The target is 7,8-dihydroneopterin aldolase from Bacillaceae, an enzyme of folate biosynthesis.

Target sequence: MDKIHVKGMKFYGYHGLYPEENKLGQRYIVHLTIETDLSKAGKTDHMDNSIDYGRIYEVTKEIVEGRARKLVEALAEDIASQLFHAFPTINGINVEIEKPEAPIPGQFDAVGVEIYRENPL

The site spans a short helical stretch (P19, E20, E21, K23 and L24), strand residues Y12, Q26 and R27, and loops carrying Y14, Y18, G25, E101 to I104 and F108. It mixes greasy side chains with charges of both signs.

The starting design is a 65-residue minibinder: GEEEEEEEEEEESRRRARKLLRDIIDVLRELRKNPDPEEREWVLYYIARRLDYLLEILEEIEEAQ

Predicted complex (target, then binder):
């Protein structure tokens, strides 16, 4: 399946189980791999047959910077769900969310989750 | 244009920095009331990470001037 990548989207959000996370926030990095057929867009050279990266970014931004979720798993689910709703031609979505500033003692680059979902329609 | 967008982003960064600083102060005031030593250590660790980010914001603003 052909893929669109939108990697390294950076946001500031207030998700988390702890009140301090909800109050102070932290940085989030989102990576998307979107499975969709790109052959028509490639053969016709028309944007109408593809998906606008800017719109993908805006949908993702609205979710990450919207209401606080307790778990990044829920955040990832919501991103996938809203992208399927906004772009029904998507066949599948991989969502990776990184928390490079997670308040866990230790030396690491980030913690986070990665999920894959197929379009339920 | 581009210059106006940079000025708007700098002002937004200053607003975010001021808000974060005020929120850190609020968290510190509430922390003094918390008797649990493990919770205090965790919150202090998180505040340190937020202060590192706050310093990063302020340094970026100064470099843009």
């Amino acid at each position: 399946m052909d893929k669109i990548h939108v990697k390294g989207m950076k946001f500031y959000g207030y998700h988390g189980l702890y009140p301090e996370e909800n109050k102070l926030g932290q940085r989030y990095i989102v990576h998307l791999t979107i499975e969709t057929d790109l052959s028509k867009a490639g053969k016709t050279d028309h944007m109408d047959n593809s998906i606008d990266y800017g719109r993908i970014y805006e949908v993702t931004k609205e979710i990450v910077e919207g209401r606080a979720r307790k778990l990044v798993e829920a955040l990832a689910e919501d991103i996938a769900s809203q992208l399927f709703h906004a772009f029904p031609t998507i066949n599948g979505i991989n969502v990776e969310i990184e928390k490079p500033e997670a308040p866990i003692p230790g030396q690491f680059d980030a913690v986070g989750v990665e999920i894959y979902r197929e379009n339920p329609l | 244009g581009e210059e106006e967008e940079e000025e708007e982003e700098e002002e937004e960064s200053r607003r975010r920095a001021r808000k974060l600083l005020r929120d850190i102060i609020d968290v510190l005031r509430e922390l003094r009331k918390n008797p649990d030593p493990e919770e205090r250590e965790w919150v202090l660790y998180y505040i340190a990470r937020r202060l590192d980010y706050l310093l990063e914001i302020l340094e970026e603003i100064e470099e843009a001037q």

Its first helix lies against the target's K23 and L24, while its second runs from the target's Y18 and E20, past P103 and E101, to Y12 and R27. Every structure here, and every gain, loss or tie, is a computational estimate rather than a measurement. Each trial alters the template, meaning the best design so far, and is compared with it.

## Trial 1: Position 42

What does W42→R, in the binder's second helix, do to the starting design?

Result: The change is expected to help. The tryptophan rests against the target's Y18, E20 and P103 and hydrogen-bonds to the backbone of P103. Arginine gives up P103, keeps Y18 and forms a salt bridge with E20. A long, positive side chain probably suits a spot where an aromatic ring sits beside an acid.

Elsewhere, binder I24 gains contact with target L24, while binder D26 loses its salt bridge to target K23 and binder V43 leaves target E20. The design with R42 becomes the template.

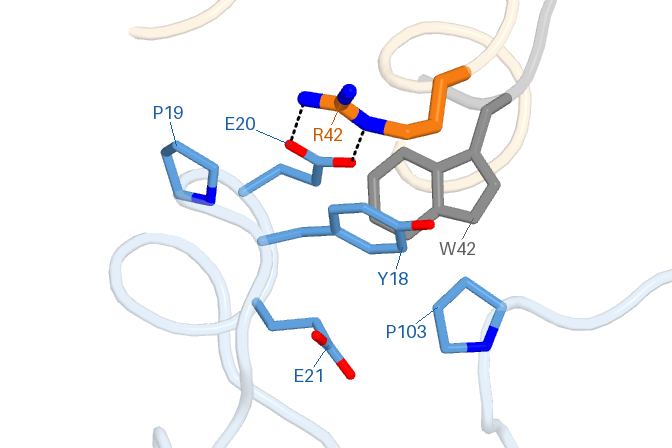
W42→R beside target Y18, E20 and P103, with the old side chain in gray, the new one in orange and target residues in blue. Throughout, dashed lines are the polar contacts of just the one model drawn; a bond that most other predictions lack is treated as absent in the text.

## Trial 2: Along the second helix

How does the binder fare with R42→G/Y45→F/Y53→I?

Result: This set is expected to hurt badly. In the template, R42 holds the target's Y18 and E20, Y45 touches its P103, and Y53 lies against its Y12 and R27. The variant cannot be placed reliably on the target, so there are no new contacts to compare. Glycine removes the charged side chain and tends to destabilize helices, but the loss cannot be pinned on any one change. The template stays.

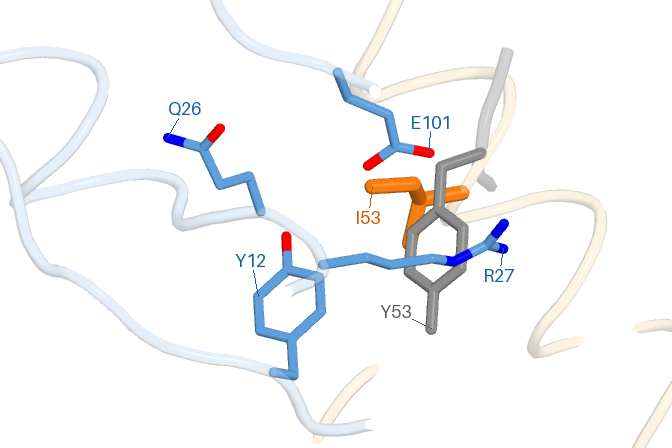
Y53→I, with target Y12, Q26, R27 and E101.

## Trial 3: Positions 20, 42 and 53

What follows from L20→Y in the first helix, together with R42→V/Y53→I in the second?

Result: These are expected to hurt a great deal. Binder Y20 keeps the leucine's contact with target L24 and adds hydrogen bonds to target Y12 and the L24 backbone. V42, however, trades the target's Y18 and E20 for P103, I104 and P105, and I53 keeps target Y12 but loses R27. Binder Y46 also loses its hydrogen bond to target Q26.

The new contacts apparently fail to make up for the missing ones, among them the E20 salt bridge. None of these changes is kept.

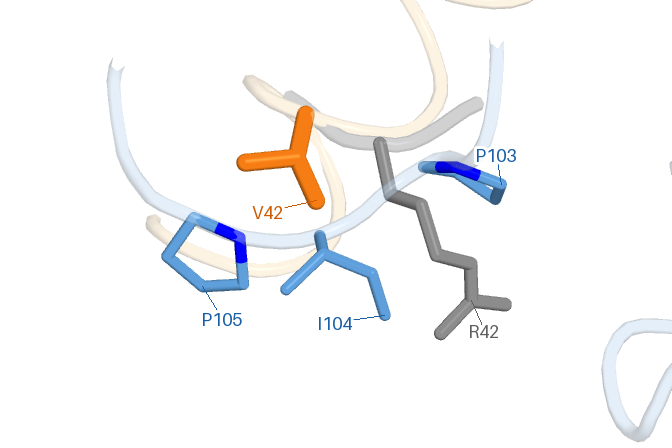
R42→V, with the old binder laid onto the new pose, near target P103, I104 and P105.

## Trial 4: Positions 16, 26 and 49

What happens with R16→L/D26→E in the first helix and R49→K in the second?

Result: Together they are expected to help. Binder R16 has no lasting contact, whereas leucine settles against the ring of target Y12. Binder D26 only grazes target K23, and glutamate, one carbon longer, reaches it to form a salt bridge. K49 stays against target E101 but lacks the arginine's hydrogen bond to the P100 backbone.

The added hydrophobic contact and charge pair are plausible sources of the gain, though neither is tested alone. All three changes enter the template.

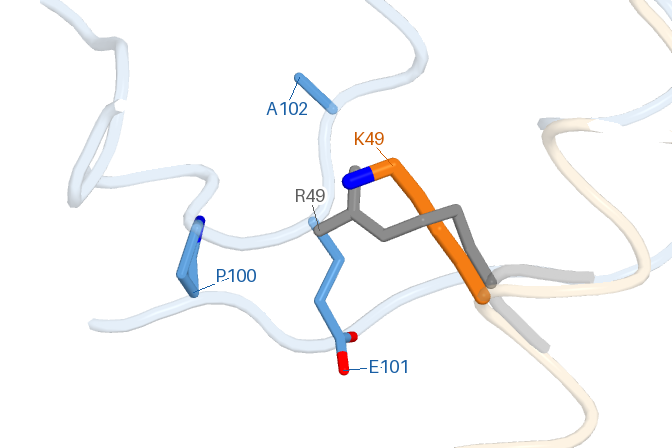
R49→K, with target P100, E101 and A102.

## Trial 5: Two tyrosines and a glutamate

Where does Y46→V/Y53→M/E56→W, all in the second helix, leave the design?

Result: The combination is expected to hurt severely. Binder Y46 is central, touching the target's E20, E21, L24 and P103 and hydrogen-bonding to Q26 and the G25 backbone. The much smaller valine reaches only E20 and P103. M53 retains target Y12 and R27 and adds E101, but W56 offers nothing in place of the glutamate's salt bridge to R27.

Binder R50, though unchanged, loses its hydrogen bond to target Y12 and its salt bridge to E101. Less filling at the centre and two lost charge pairs may all contribute. The template is unchanged.

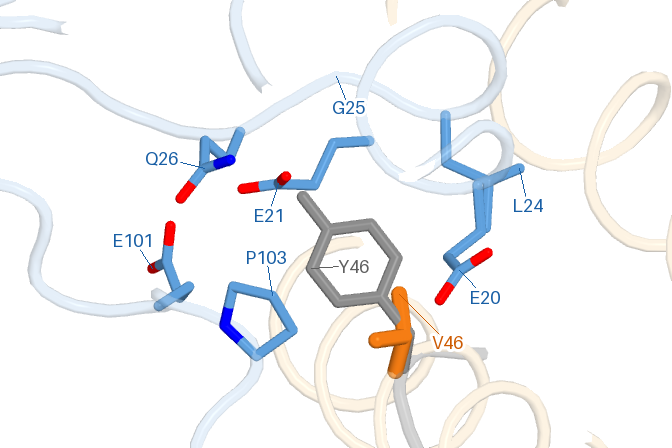
Y46→V among target E20, E21, L24, G25, Q26, E101 and P103.

## Trial 6: Lysine at 42

What is the effect of R42→K alone?

Result: It is expected to hurt. The charge is the same, yet lysine holds neither of the arginine's target partners, Y18 and E20. Binder Y45 also leaves target P103, while binder K49 gains a hydrogen bond to the target's A102 backbone. Positive charge alone seems insufficient here: arginine's longer reach and flat guanidinium group may be what lets it engage ring and acid together. R42 remains.

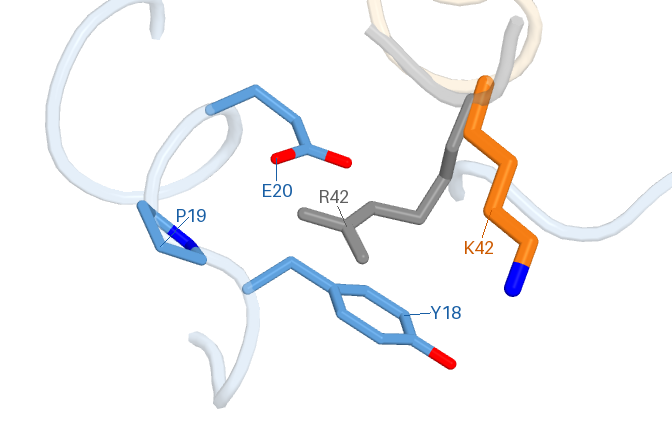
R42→K, with target Y18, P19 and E20.

## Trial 7: Three charged positions

How does the template respond to E26→V/R42→E/R50→K?

Result: The changes are expected to hurt heavily. V26 cannot form the salt bridge to target K23. E42 loses target Y18 and E20, and its negative charge would tend to repel the latter. K50 preserves the arginine's links to the target's L24, G25 backbone and E101, but loses Y12 and Q26.

The first helix also changes its contacts. Binder L20 leaves target L24, binder E30 replaces D23 as a partner for target K23, and binder K19 meets target Y14. With so much altered, no single cause stands out, and the variant is dropped.

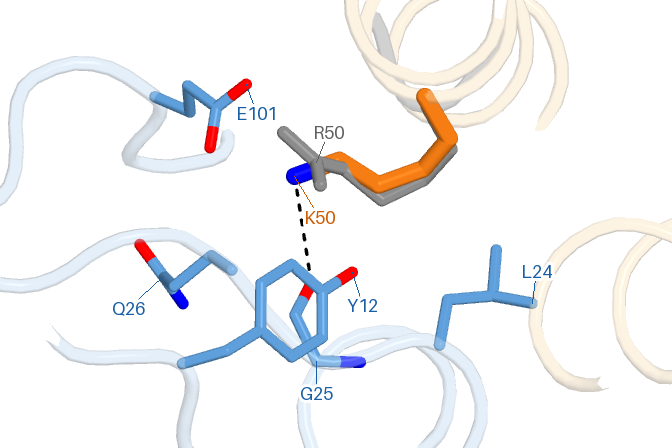
R50→K, with target Y12, L24, G25, Q26 and E101.

## Trial 8: Positions 23, 41 and 45

What comes of D23→N in the first helix with E41→R/Y45→A in the second?

Result: This trio is expected to help. Binder N23 still lies against target K23, but replaces the aspartate's salt bridge with a hydrogen bond to that residue's backbone. Position 41 stays clear of the target with either side chain, and A45 gives up the tyrosine's contacts with target P103 and P105. Binder K49 gains a hydrogen bond to the target's A102 backbone, while binder R50 loses one to the G25 backbone.

The contacts do not clearly explain the gain. Binder E26 may already satisfy the charge of target K23, and alanine favors a helix, but neither idea is tested separately. All three changes are carried forward.

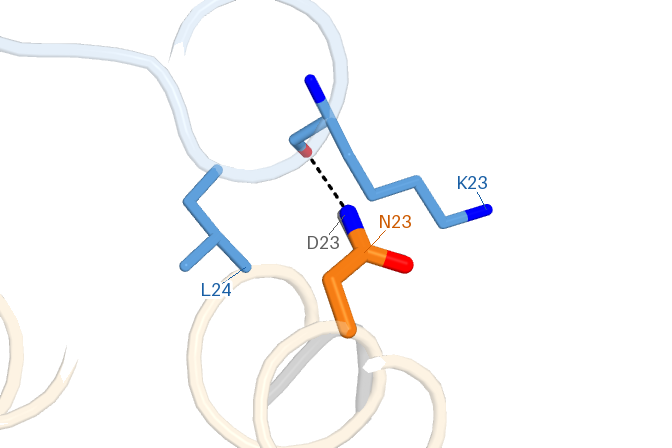
D23→N, with target K23 and L24.

## Trial 9: Positions 1, 28 and 46

What do G1→S/L28→M/Y46→F do to the new template?

Result: They are expected to make little difference. Binder positions 1, at the chain's start, and 28, in the first helix, are out of contact before and after. F46 lacks the tyrosine's hydroxyl and loses the hydrogen bonds to target G25 and Q26, but its ring touches E20, E21, L24, Q26 and P103. This suggests that the ring does most of the work. The template stands.

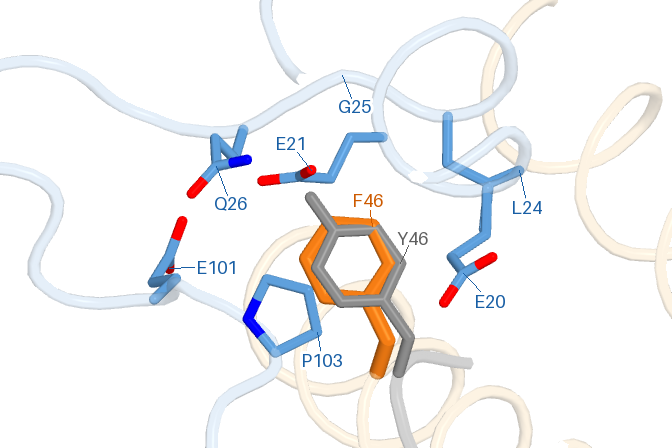
Y46→F, with target E20, E21, L24, G25, Q26, E101 and P103.

## Trial 10: Positions 21, 34 and 46

What about L21→A/N34→M/Y46→F?

Result: The expected effect is neutral. Neither binder position 21, in the first helix, nor 34, in the connecting loop, engages the target, and F46 again keeps the ring contacts without the hydrogen bonds. Binder K19 picks up target Y14 and binder R42 picks up target P103, while binder R50 comes close to the like-charged target R27. These shifts may be minor or may cancel. Nothing is adopted.

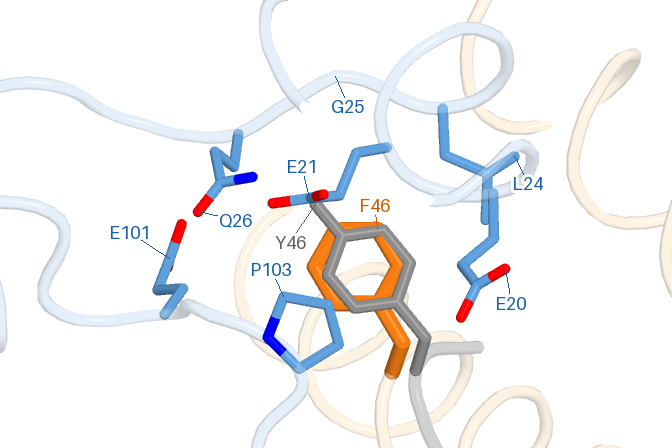
Y46→F in this variant, near target E20, L24, Q26 and P103.

## Trial 11: Phenylalanine at 46

What does Y46→F do by itself?

Result: It is expected neither to help nor to hurt. The phenylalanine occupies the same patch between target L24 and P103, both hydrogen bonds disappear, and binder R50 again nears target R27. This isolates the hydroxyl, which seems to add little, perhaps because its bonds only repay the cost of leaving water. The template keeps Y46.

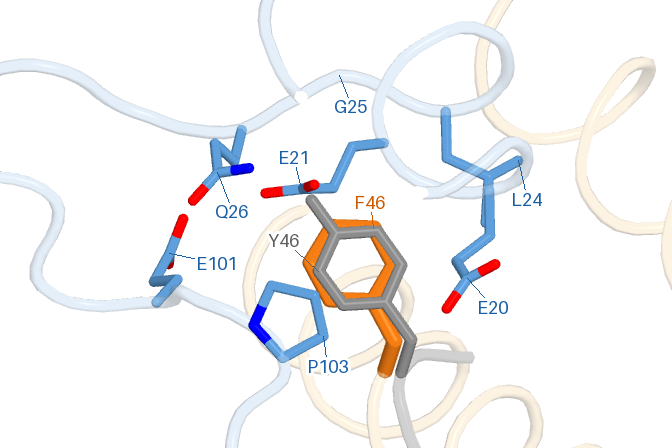
Y46→F as a single change, near target E21, L24, G25, Q26 and P103.

## Trial 12: Position 42 revisited

How does R42→K fare in the current template?

Result: Once more, it is expected to hurt. This time lysine does rest against target Y18, but it still makes no salt bridge with E20. That missing bridge is common to both lysine trials, which strengthens the inference that it underlies arginine's advantage. Arginine stays.

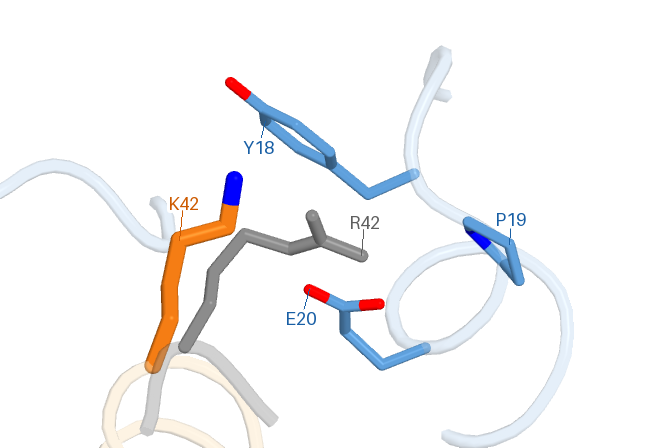
R42→K in the current template, with target Y18, P19 and E20.

## Trial 13: Positions 34, 46 and 55

What is the outcome of N34→M/Y46→F/L55→A?

Result: No real change is expected. Binder positions 34 and 55, the latter in the second helix, have no target partner with either residue. F46 repeats its earlier pattern of contacts. Binder K19 meets target Y14 and binder R50 approaches target R27, with no evident net effect. The template is retained.

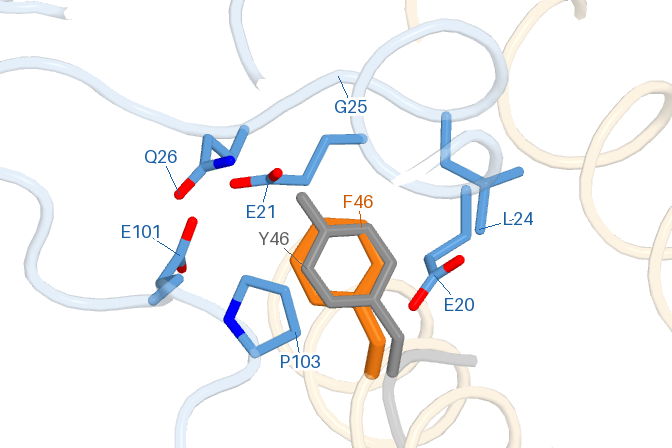
Y46→F in this variant, with target E20, E21, L24, Q26 and P103.

## Trial 14: Position 51

What happens with L51→Q in the second helix?

Result: The design is expected to stay about level. Although it follows R50 in the binder, position 51 does not engage the target as leucine or as the polar glutamine. Binder K19 again touches target Y14 without apparent benefit. The change is set aside.

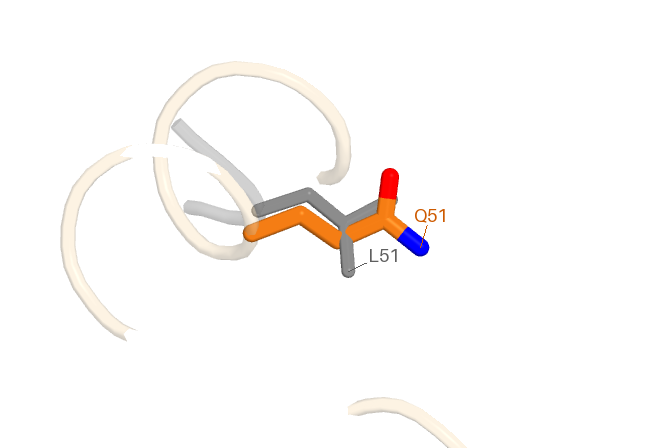
L51→Q, with no target residue close enough to be drawn.

## Trial 15: Position 38

What does E38→A, early in the second helix, bring?

Result: It is expected to matter little. Neither side chain holds on to the target, so removing this negative charge probably leaves the interface as it was. The template keeps E38.

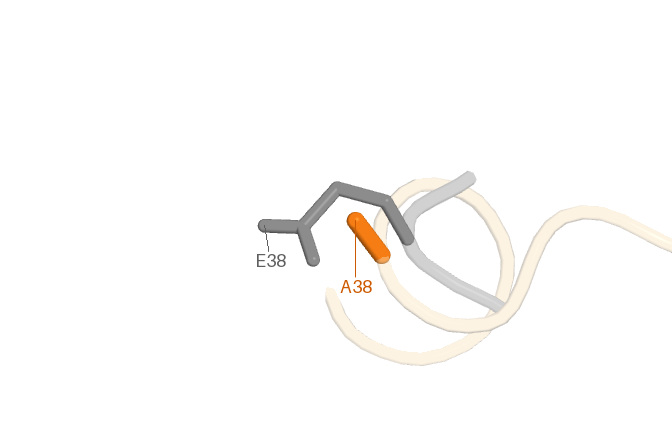
E38→A, with no target residue near enough to show.

## Trial 16: Position 7

What is the effect of E7→Q, early in the first helix?

Result: This is expected to be neutral. The acid becomes an amide of similar size at a position away from the target, and no contact is gained or lost. The template keeps E7.

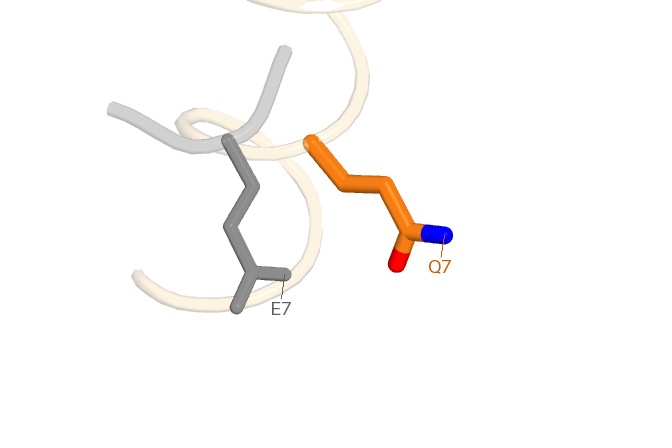
E7→Q, with no target residue within drawing range.

## The final design

The best design overall is the template from trial 8: GEEEEEEEEEEESRRLARKLLRNIIEVLRELRKNPDPEERRRVLAYIAKRLDYLLEILEEIEEAQ

It carries R16→L/D23→N/D26→E/E41→R/W42→R/Y45→A/R49→K. It is predicted to be far better than the start, and its interface is modelled with confidence.

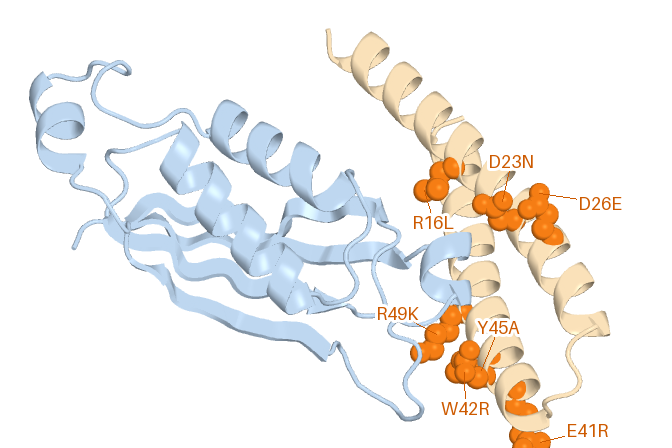
The final complex, with the target in pale blue, the binder in pale orange and side chains that differ from the start as orange spheres.

## What this target wants

On the binder's second helix, the predictions favor arginine at 42, against target Y18 and paired with E20, and an aromatic ring at 46, either tyrosine or phenylalanine, between target L24 and P103. The best design also has R50 linking target Y12 and E101, Y53 against target Y12 and R27, E56 paired with target R27, and K49 bonded to the target's A102 backbone. These four are only ever changed in groups, so their individual worth is less certain.

On the first helix, the predictions favor hydrophobic side chains, with L16 against target Y12 and L20, I24 and V27 around target L24. Target K23 is met by an acid long enough to reach it, E26, and by the neutral amide of N23.

They argue against replacing R42, even with lysine, and against combinations that shrink the ring at 46 or strip away salt bridges. A large side chain at 45 appears dispensable, and changes made only away from the interface bring no predicted gain.